# A nanobody against the helix and strand surface of YoeB

The surface covered by this nanobody combined a short strand with a stretch of helices on the endoribonuclease YoeB from an Actinomycetes bacterium. It displayed a mixture of hydrophobic, acidic and basic side chains. All structures and binding outcomes described here were predicted by computation, and none was measured in the laboratory.

Target sequence: MAKRLETFRLTPKAEKDLAHWHRANKAYVEKIDKLIGAIMTSPFEGIGKPEQLVGILEGHWSRRISGKDRLVYYVDGSELVVTQLRHHY

Starting nanobody: QVQLQESGGGLVQPGGSLRLSCAASGRTSNYYGEGWFRQAPGKGREFVASINRIDGDTDYTDSVKGRFTISRDNAKNTMYLQMNNLKPEDTATYYCARFQTLSNYSSPERAAHWGQGTQVTVSS

Predicted structure:
């Protein structure tokens, strides 16, 4: 049973991804905001097809923003850490 | 914890100008938006202007568009509101605020931190 989280932050990489979405598609910013709220309430279930990642990203999870773009995150205690918000080519 | 301090308020004649400052001090916390709100006696706290920390995008309430400009000096950790062509209806206590959400900076209930306020009075 997942615990409700208390805080969140974006890494510098995630902040750059967010800046991209502010310029390119503001509807994705709203979606990301909703996904973060959902993750804060229930970190490993809920909207956006939560998926546990493997390999070098073990311990990370993802939520779908759209098509190929994912919100990638991990939980550190009661803090949500968002590491990526965009597929990088 | 962050502390916000407004300054630059005062008494000005209609048509005049003022520049408000909001200096932030204390531990830097994550925030993604900041803005100005105002409250006249007997009224609720109303949105004036906001600026997004990530891309610098700004938003204004309709009654101040073209007259007020929000800006930020990152080196000084200070946000500004340049108020030109002031009118009596601009009279209010002005508050700065910071937001930890990624969007929607026009709702005062979403603010995470508030300053103490500075009075702006526009009177002949």
């Amino acid at each position: 049973m997942a615990k409700r989280l208390e805080t969140f932050r974006l890494t510098p990489k995630a902040e750059k991804d967010l800046a991209h979405w502010h310029r390119a598609n503001k509807a994705y910013v709203e979606k990301i905001d909703k996904l973060i709220g959902a993750i804060m309430t229930s970190p490993f279930e809920g909207i956006g097809k939560p998926e546990q990642l493997v390999g070098i990203l073990e311990g990370h999870w993802s939520r779908r923003i759209s098509g190929k773009d994912r919100l990638v995150y991990y939980v550190d205690g009661s803090e949500l850490v968002v590491t990526q918000l965009r597929h990088h080519y | 914890q962050v502390q916000l301090q407004e300054s630059g308020g005062g008494l000005v004649q209609p048509g005049g100008s003022l520049r408000l400052s909001c200096a932030a001090s204390g531990r830097t916390s994550n925030y993604y938006g900041e803005g100005w709100f105002r409250q006249a006696p007997g009224k609720g706290r109303e949105f004036v202007a906001s600026i997004n920390r990530i891309d610098g995008d700004t938003d204004y309430t309709d009654s101040v568009k073209g007259r007020f400009t929000i800006s930020r000096d990152n080196a000084k950790n200070t946000m500004y509101l340049q108020m030109n062509n002031l009118k009596p209806e601009d009279t209010a206590t002005y508050y700065c605020a910071r937001f930890q959400t990624l969007s929607n900076y026009s709702s005062p209930e979403r603010a995470a931190h508030w300053g103490q306020g500075t009075q702006v009075t526009v009177s002949s």

Residues are numbered sequentially along each chain, without an antibody numbering scheme. In the starting model, the nanobody's CDR1 lay against the target strand (F8, R9 and L10). CDR2 covered the target from E15 to K26, and CDR3 reached target F8, L18, D33 and I36. Each mutant was compared with the parent sequence, meaning the best design up to that point. All substitutions were in the nanobody.

## The polar contacts of CDR2 and CDR3

The R53N substitution in CDR2 was expected to leave binding essentially unchanged. R53 had formed a salt bridge with target E15, whereas the shorter, neutral asparagine made no lasting contact. The ion pair therefore seemed dispensable in this setting, perhaps because water could satisfy the charges about as well. The parent sequence was kept.

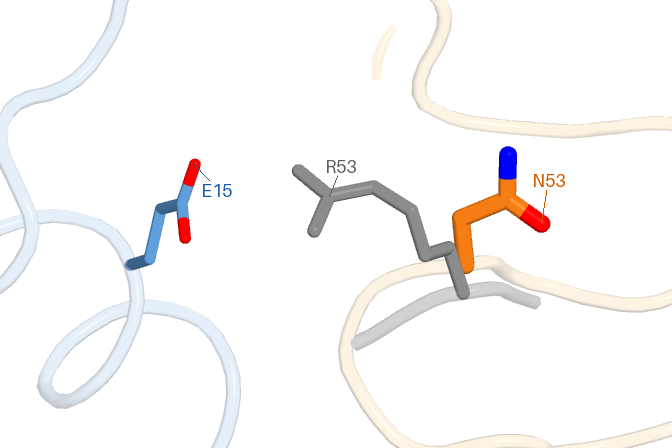
R53N near target E15, with the old side chain in gray, the new one in orange and target residues in blue. The close-ups each come from a single predicted structure, whose polar contacts are dashed; only those that persist from model to model count as bonds in the text.

E34D+T101S was also computed to be neutral and was not adopted. Position 34 in CDR1 did not engage the target with either acidic side chain. In CDR3, T101 had grazed target D33, and serine grazed both D33 and F8. These conservative changes left the main contacts intact.

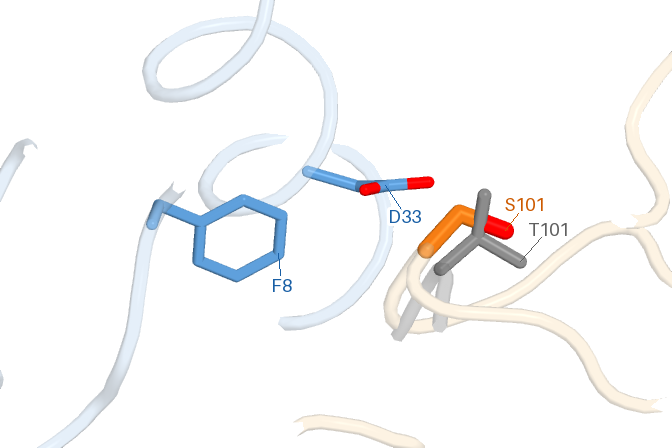
T101S beside target F8 and D33.

The bulkier CDR3 mutant T101W+S103Y was expected to neither help nor hurt. Tryptophan rested against target F8, D33 and G37, while tyrosine exchanged the serine's hydrogen bond to D33 for packing against E30 and D33. There was evidently room for large rings, but the added contact brought no net gain, and the parent sequence stood.

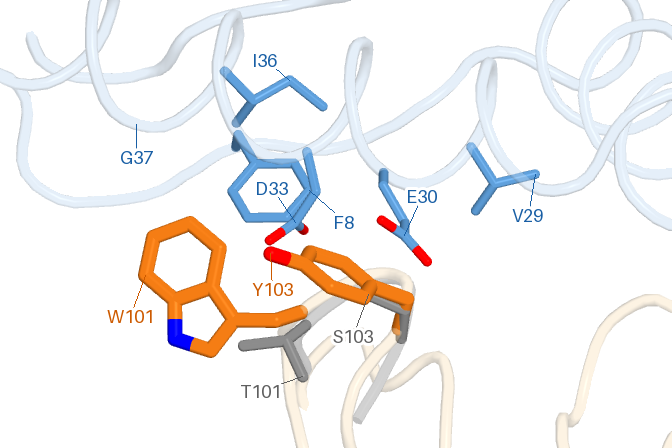
T101W and S103Y with target residues including F8, E30, D33 and G37.

For D55H in CDR2, predicted binding was again about the same, and the substitution was dropped. Aspartate had lain against target H22, and histidine kept that contact while adding a hydrogen bond. Nanobody D57 also came to rest against H22, but I54 lost touch with target A19. The gains and the loss may have offset one another.

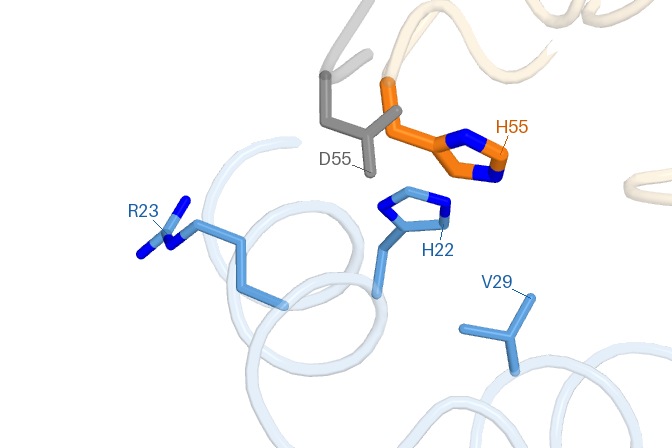
D55H with target H22, R23 and V29.

## The hydrophobic patch and its borders

L102K in CDR3 was expected to hurt binding and was discarded. The leucine had nestled among target F8, L18, D33 and I36, whereas the lysine mutant could not be placed reliably on the target. Although D33 offered an opposite charge, the surroundings were mostly hydrophobic. The likely cost was that of stripping water from a charged amine and losing the fit of the branched leucine.

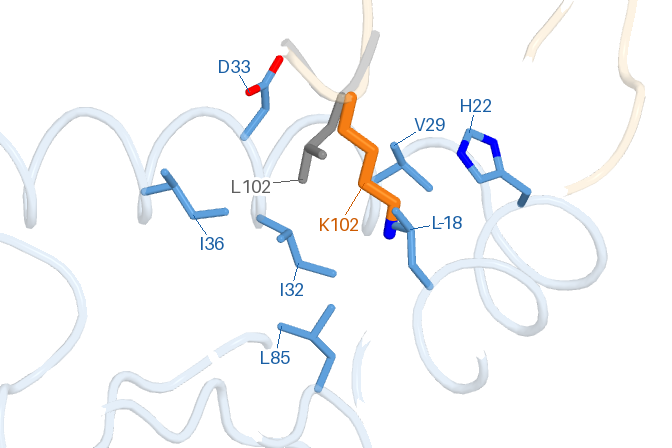
L102K, overlaid on the parent's pose, with target residues including L18, I32, D33 and I36.

The triple mutant R53V+D55Y+L102F was computed to bind about as well as the parent sequence, which was retained. Phenylalanine kept the leucine's partners, extended to target L10 and I32, and made a backbone hydrogen bond with D33. Y55 spread across target L18, A19 and H22, while V53 gave up the E15 salt bridge.

Elsewhere, nanobody R27 reached target T7 and Q100 reached F8. D57 traded its salt bridge with target K26 for a hydrogen bond to H22, and I54 lost E15 and A19. The patch apparently accepted an aromatic ring, although the separate effects could not be untangled.

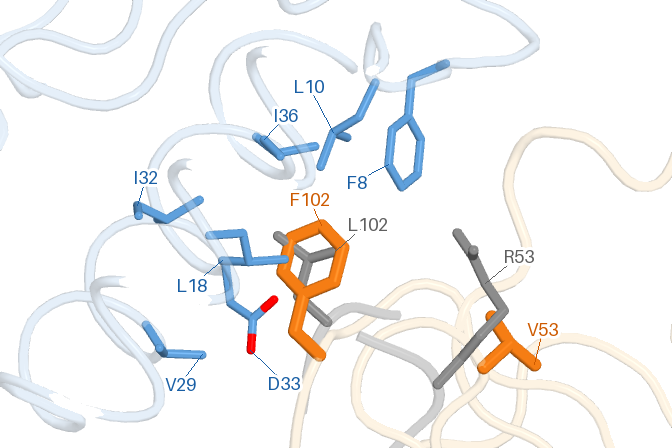
L102F and R53V, with target residues including F8, L10, L18, I32 and I36.

N30S+N52Q made no appreciable difference to predicted binding and was set aside. Serine in CDR1 lay against target R9, as asparagine had. In CDR2, N52 had only brushed target H22, and the longer glutamine both packed against it and formed a hydrogen bond. Nanobody D55 lost its own contact with H22, so one partner may simply have replaced another.

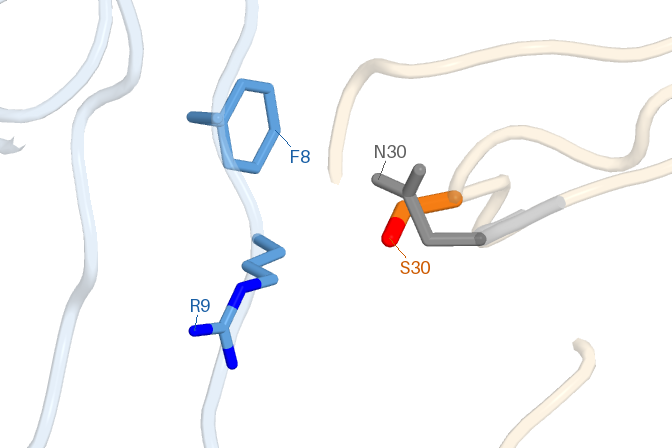
N30S beside target F8 and R9.

D57S in CDR2 was likewise computed to be neutral, leaving the parent sequence in place. The salt bridge to target K26 disappeared, and serine found no regular partner. Nanobody Y32 also lost its packing against target L10. Like the bridge from R53, this ion pair seemed to contribute little by itself.

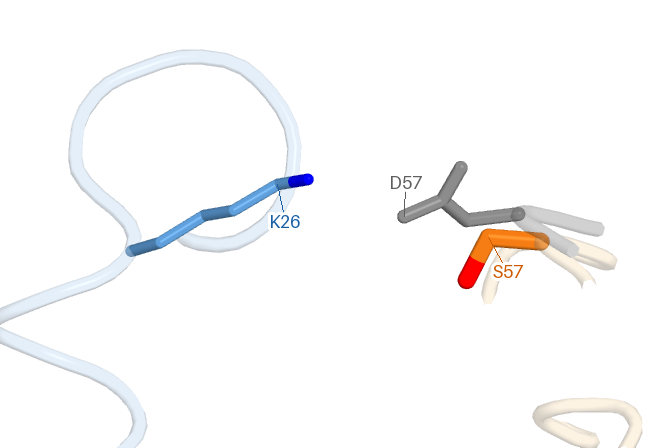
D57S near target K26.

## The target strand and neighboring contacts

Y32R+R53V+L102T was expected to be a far weaker binder and was rejected. In the parent sequence, Y32 of CDR1 had covered target F8 and L10 and formed a hydrogen bond to the L10 backbone. The mutant had no dependable bound structure. Since R53V had been tolerated in another combination, suspicion fell on the charged arginine beside the hydrophobic strand residues and on the small, polar threonine in place of L102.

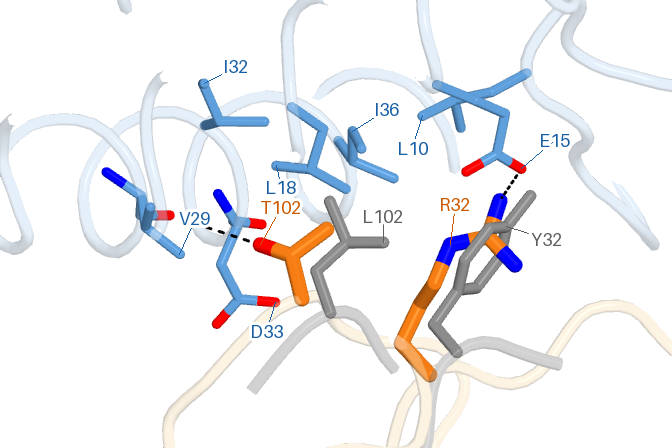
Y32R and L102T with target residues including L10, E15, L18, I32 and I36.

N52Y+T101H+L102Y was computed to be unfavorable and was not kept. N52 and T101 had made only glancing contacts, with target H22 and D33 respectively, and the mutant's position on the target was uncertain. Because phenylalanine had been accepted at 102, one possibility was that the tyrosine hydroxyl fitted poorly in the hydrophobic patch. Neither of the other substitutions could be excluded by this mutant alone.

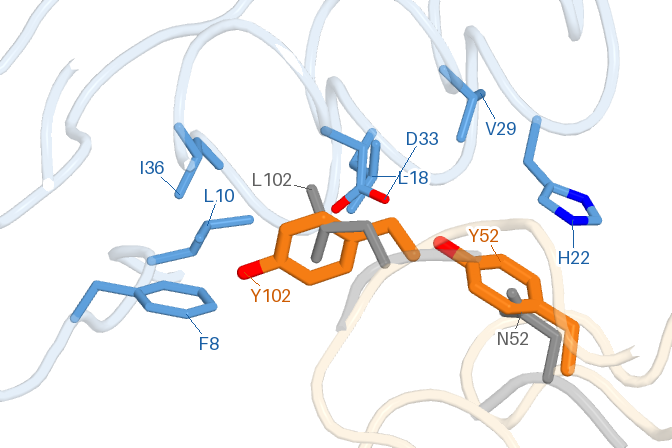
N52Y and L102Y with target residues including F8, L18, H22 and I36.

Y32I+I54Q+S103H, spanning all three loops, was expected to weaken binding and was also discarded. No trustworthy complex emerged, so only the old contacts offered clues. Isoleucine could not reproduce the hydrogen bond from Y32 to the target strand. Glutamine put a polar amide where I54 had lain against target E15, L18, A19 and H22, and histidine replaced the serine bonded to D33. Any of these could have contributed.

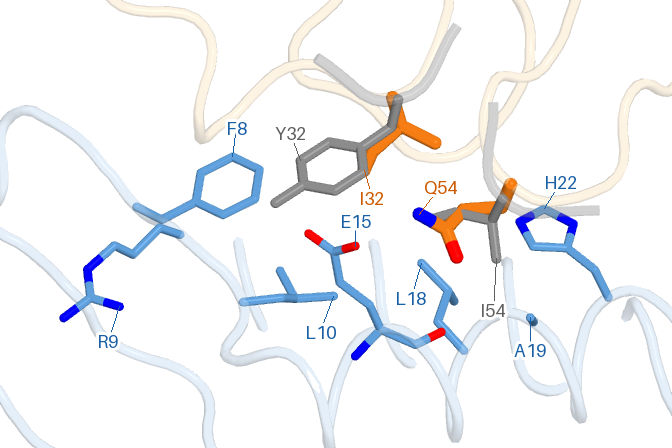
Y32I and I54Q with target residues including F8, L10, E15, L18 and A19.

With Y32W+L102F, computed binding stayed close to that of the parent sequence, which remained in use. Tryptophan still covered target F8 and L10 but lacked the hydrogen bond to the L10 backbone. F102 again reached target L10 and I32, and it made backbone hydrogen bonds with H22 and D33. Nanobody S103 gained a backbone hydrogen bond with D33, while I54 lost E15 and D55 lost H22. Large, nonpolar side chains thus appeared acceptable at both positions, without offering an advantage together.

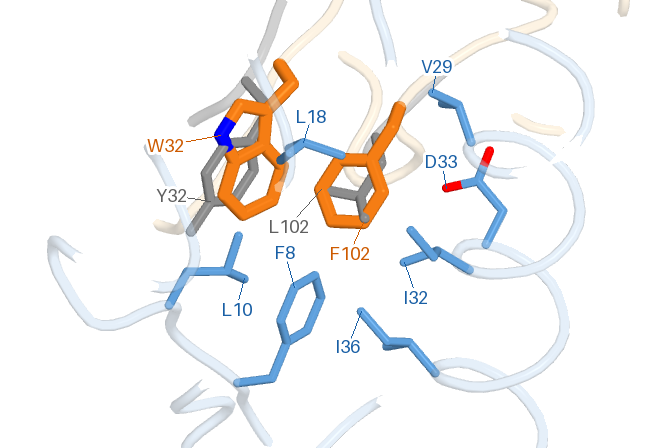
Y32W and L102F with target residues including F8, L10, L18, I32 and I36.

## The loops around target R9, H22 and D33

N30P+N52Y was expected to be a far stronger binder, and it became the parent sequence. Proline preserved the contact with target R9, and tyrosine turned a faint touch on target H22 into firm packing. Nanobody D57 also settled against H22, and S103 added a backbone hydrogen bond with D33.

Proline may have stiffened CDR1 in a useful shape, while the tyrosine ring could offer a broad face to the histidine. Neither substitution was tested alone, so the credit belonged to the pair. The result also suggested that N52Y had not been the main problem in N52Y+T101H+L102Y.

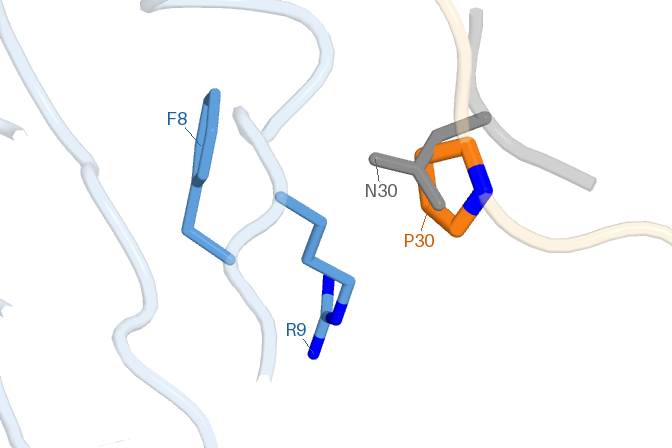
N30P beside target F8 and R9.

On this new background, I54K+L102T+S103N was computed to be strongly unfavorable and was rejected. In the parent sequence, I54 had touched target E15 and A19, L102 had filled the hydrophobic patch, and S103 had made hydrogen bonds with D33. The mutant could not be positioned with confidence. Replacing two hydrophobic side chains with a charged and a polar one was a plausible cause, and L102T had now appeared in two much weaker designs.

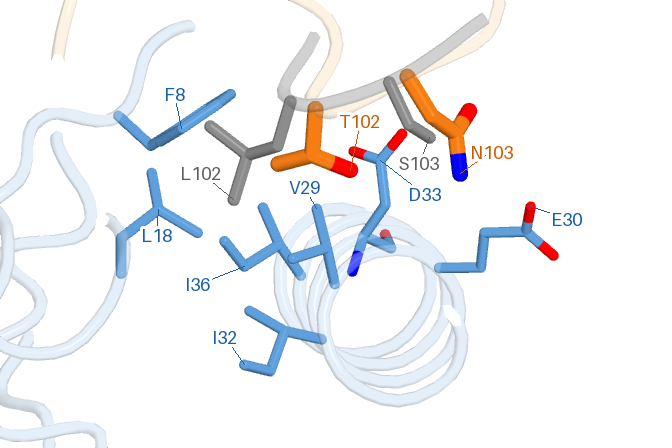
L102T and S103N, overlaid on the parent's pose, with target residues including F8, L18, E30, D33 and I36.

Y52H+R53I+T101P was expected to hurt binding severely, so the parent sequence was kept. The substitutions put a smaller ring at the contact with target H22, removed the salt bridge to E15, and introduced proline where T101 had skimmed D33. No reliable binding arrangement was found. Position 101 had accepted serine and tryptophan, but proline restricts the backbone and might have displaced the adjacent L102. The loss of Y52 was another candidate.

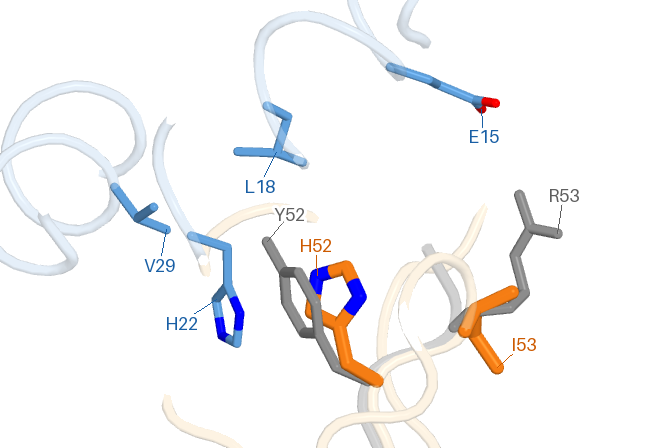
Y52H and R53I, overlaid on the parent's pose, with target E15, L18, H22 and V29.

A much weaker binder was also predicted for Y52G+R53S+L102E, which was discarded. Its bound structure was too uncertain to interpret. Glycine removed the ring that had met target H22, and serine removed the positive charge facing E15. Glutamate brought a negative charge to a hydrophobic patch already bordered by target D33. That mismatch was consistent with the L102K result, although it was not isolated here.

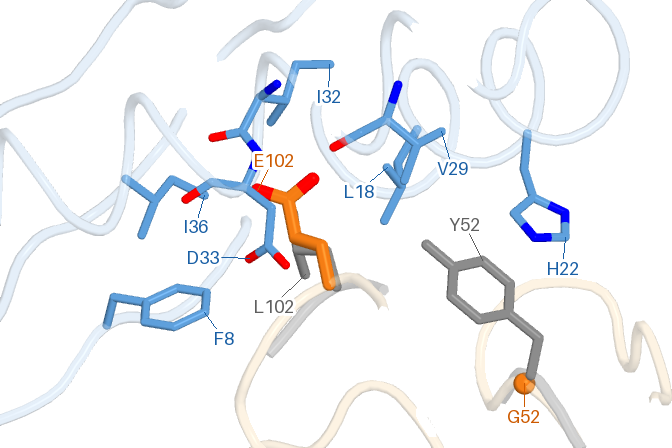
Y52G and L102E, overlaid on the parent's pose, with target residues including F8, L18, H22, D33 and I36.

## The helical face under CDR2 and CDR3

The single substitution I54V was computed to be favorable and was carried into the parent sequence. After N30P+N52Y, the isoleucine had touched only target E15 and A19. Valine kept both and also reached L18. Because valine is shorter by one carbon yet still branched and hydrophobic, it may have allowed CDR2 to sit more snugly on the helix.

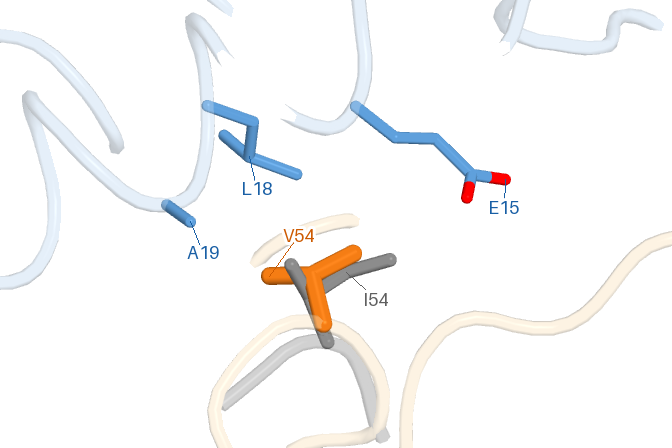
I54V against target E15, L18 and A19.

S103A+Y105H+S106T, all in CDR3, was expected to help as well, and this mutant became the parent sequence. Alanine gave up the serine's hydrogen bonds with target D33 and instead nestled against E30 and D33. Positions 105 and 106 had no persistent target contact before or after. A small nonpolar side chain may have suited position 103, or the other substitutions may have influenced the loop's shape. The contacts did not settle which mattered.

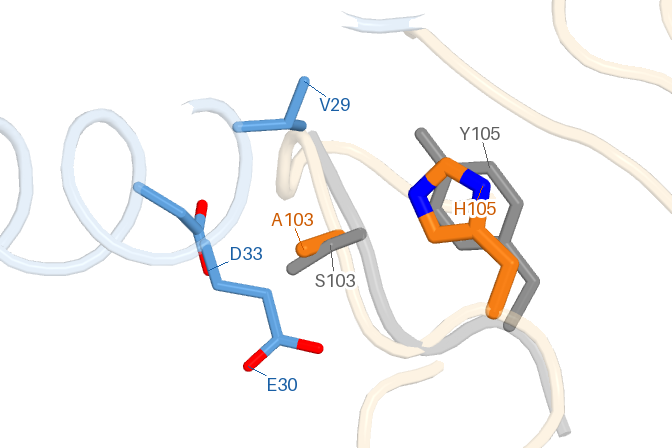
S103A and Y105H, with target V29, E30 and D33.

R53S+D55N in CDR2 was computed to be highly unfavorable and was not adopted. Serine lost the salt bridge to target E15. D55 had by now been both packed against and hydrogen bonded to target H22, whereas asparagine touched A19 instead. The salt bridge between nanobody D57 and target K26 also vanished.

The size of the effect was notable, since each salt bridge had been dispensable in the starting design and position 55 had accepted histidine and tyrosine. Losing these polar contacts together, or in the remodeled loop, may have been more costly, though the contacts did not fully explain the result.

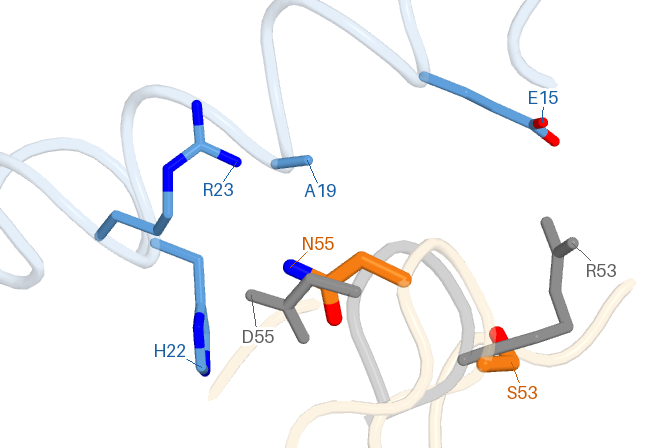
R53S and D55N with target E15, A19, H22 and R23.

## The assembled interface

The best design carried N30P+N52Y+I54V+S103A+Y105H+S106T. It was expected to be a far stronger binder than the starting nanobody, and its interface was modeled with confidence.

Final nanobody: QVQLQESGGGLVQPGGSLRLSCAASGRTSPYYGEGWFRQAPGKGREFVASIYRVDGDTDYTDSVKGRFTISRDNAKNTMYLQMNNLKPEDTATYYCARFQTLANHTSPERAAHWGQGTQVTVSS

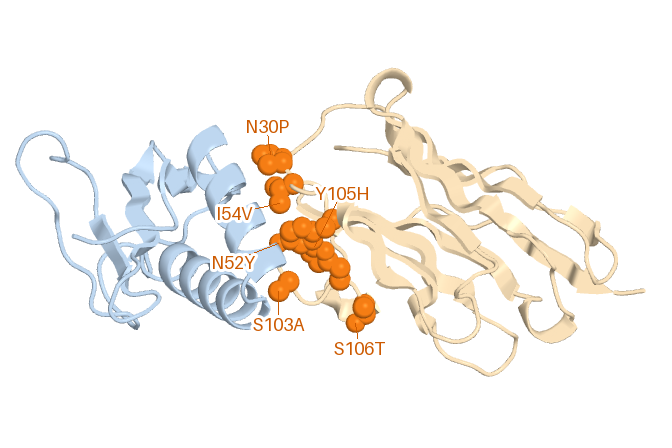
The final complex, with the target in pale blue, the nanobody in pale orange and side chains that differ from the start as orange spheres.

The predictions favored a sizable hydrophobic side chain at nanobody position 102, facing target F8, L18 and I36. Leucine served, and phenylalanine was tolerated in combinations. Lysine hurt on its own, and every mutant with glutamate, threonine or tyrosine there was computed to be weaker. Over target F8 and L10, position 32 appeared to need an aromatic ring, with tyrosine also bonding to the strand backbone.

The largest predicted gain came from pairing P30, against target R9, with Y52, which finally lay against L18 and H22. Position 54 favored a compact hydrophobic residue, with valine preferred to isoleucine, while glutamine and lysine appeared only in weaker mutants. Alanine suited position 103, beside target E30 and D33, when accompanied by H105 and T106.

Around these contacts, the final model paired nanobody R53 with target E15, D55 with H22, D57 with K26 and R110 with D33. The predictions favored keeping the CDR2 polar contacts as a group, keeping charge out of the hydrophobic patch, and choosing side chains for fit, since added bulk did not reliably help.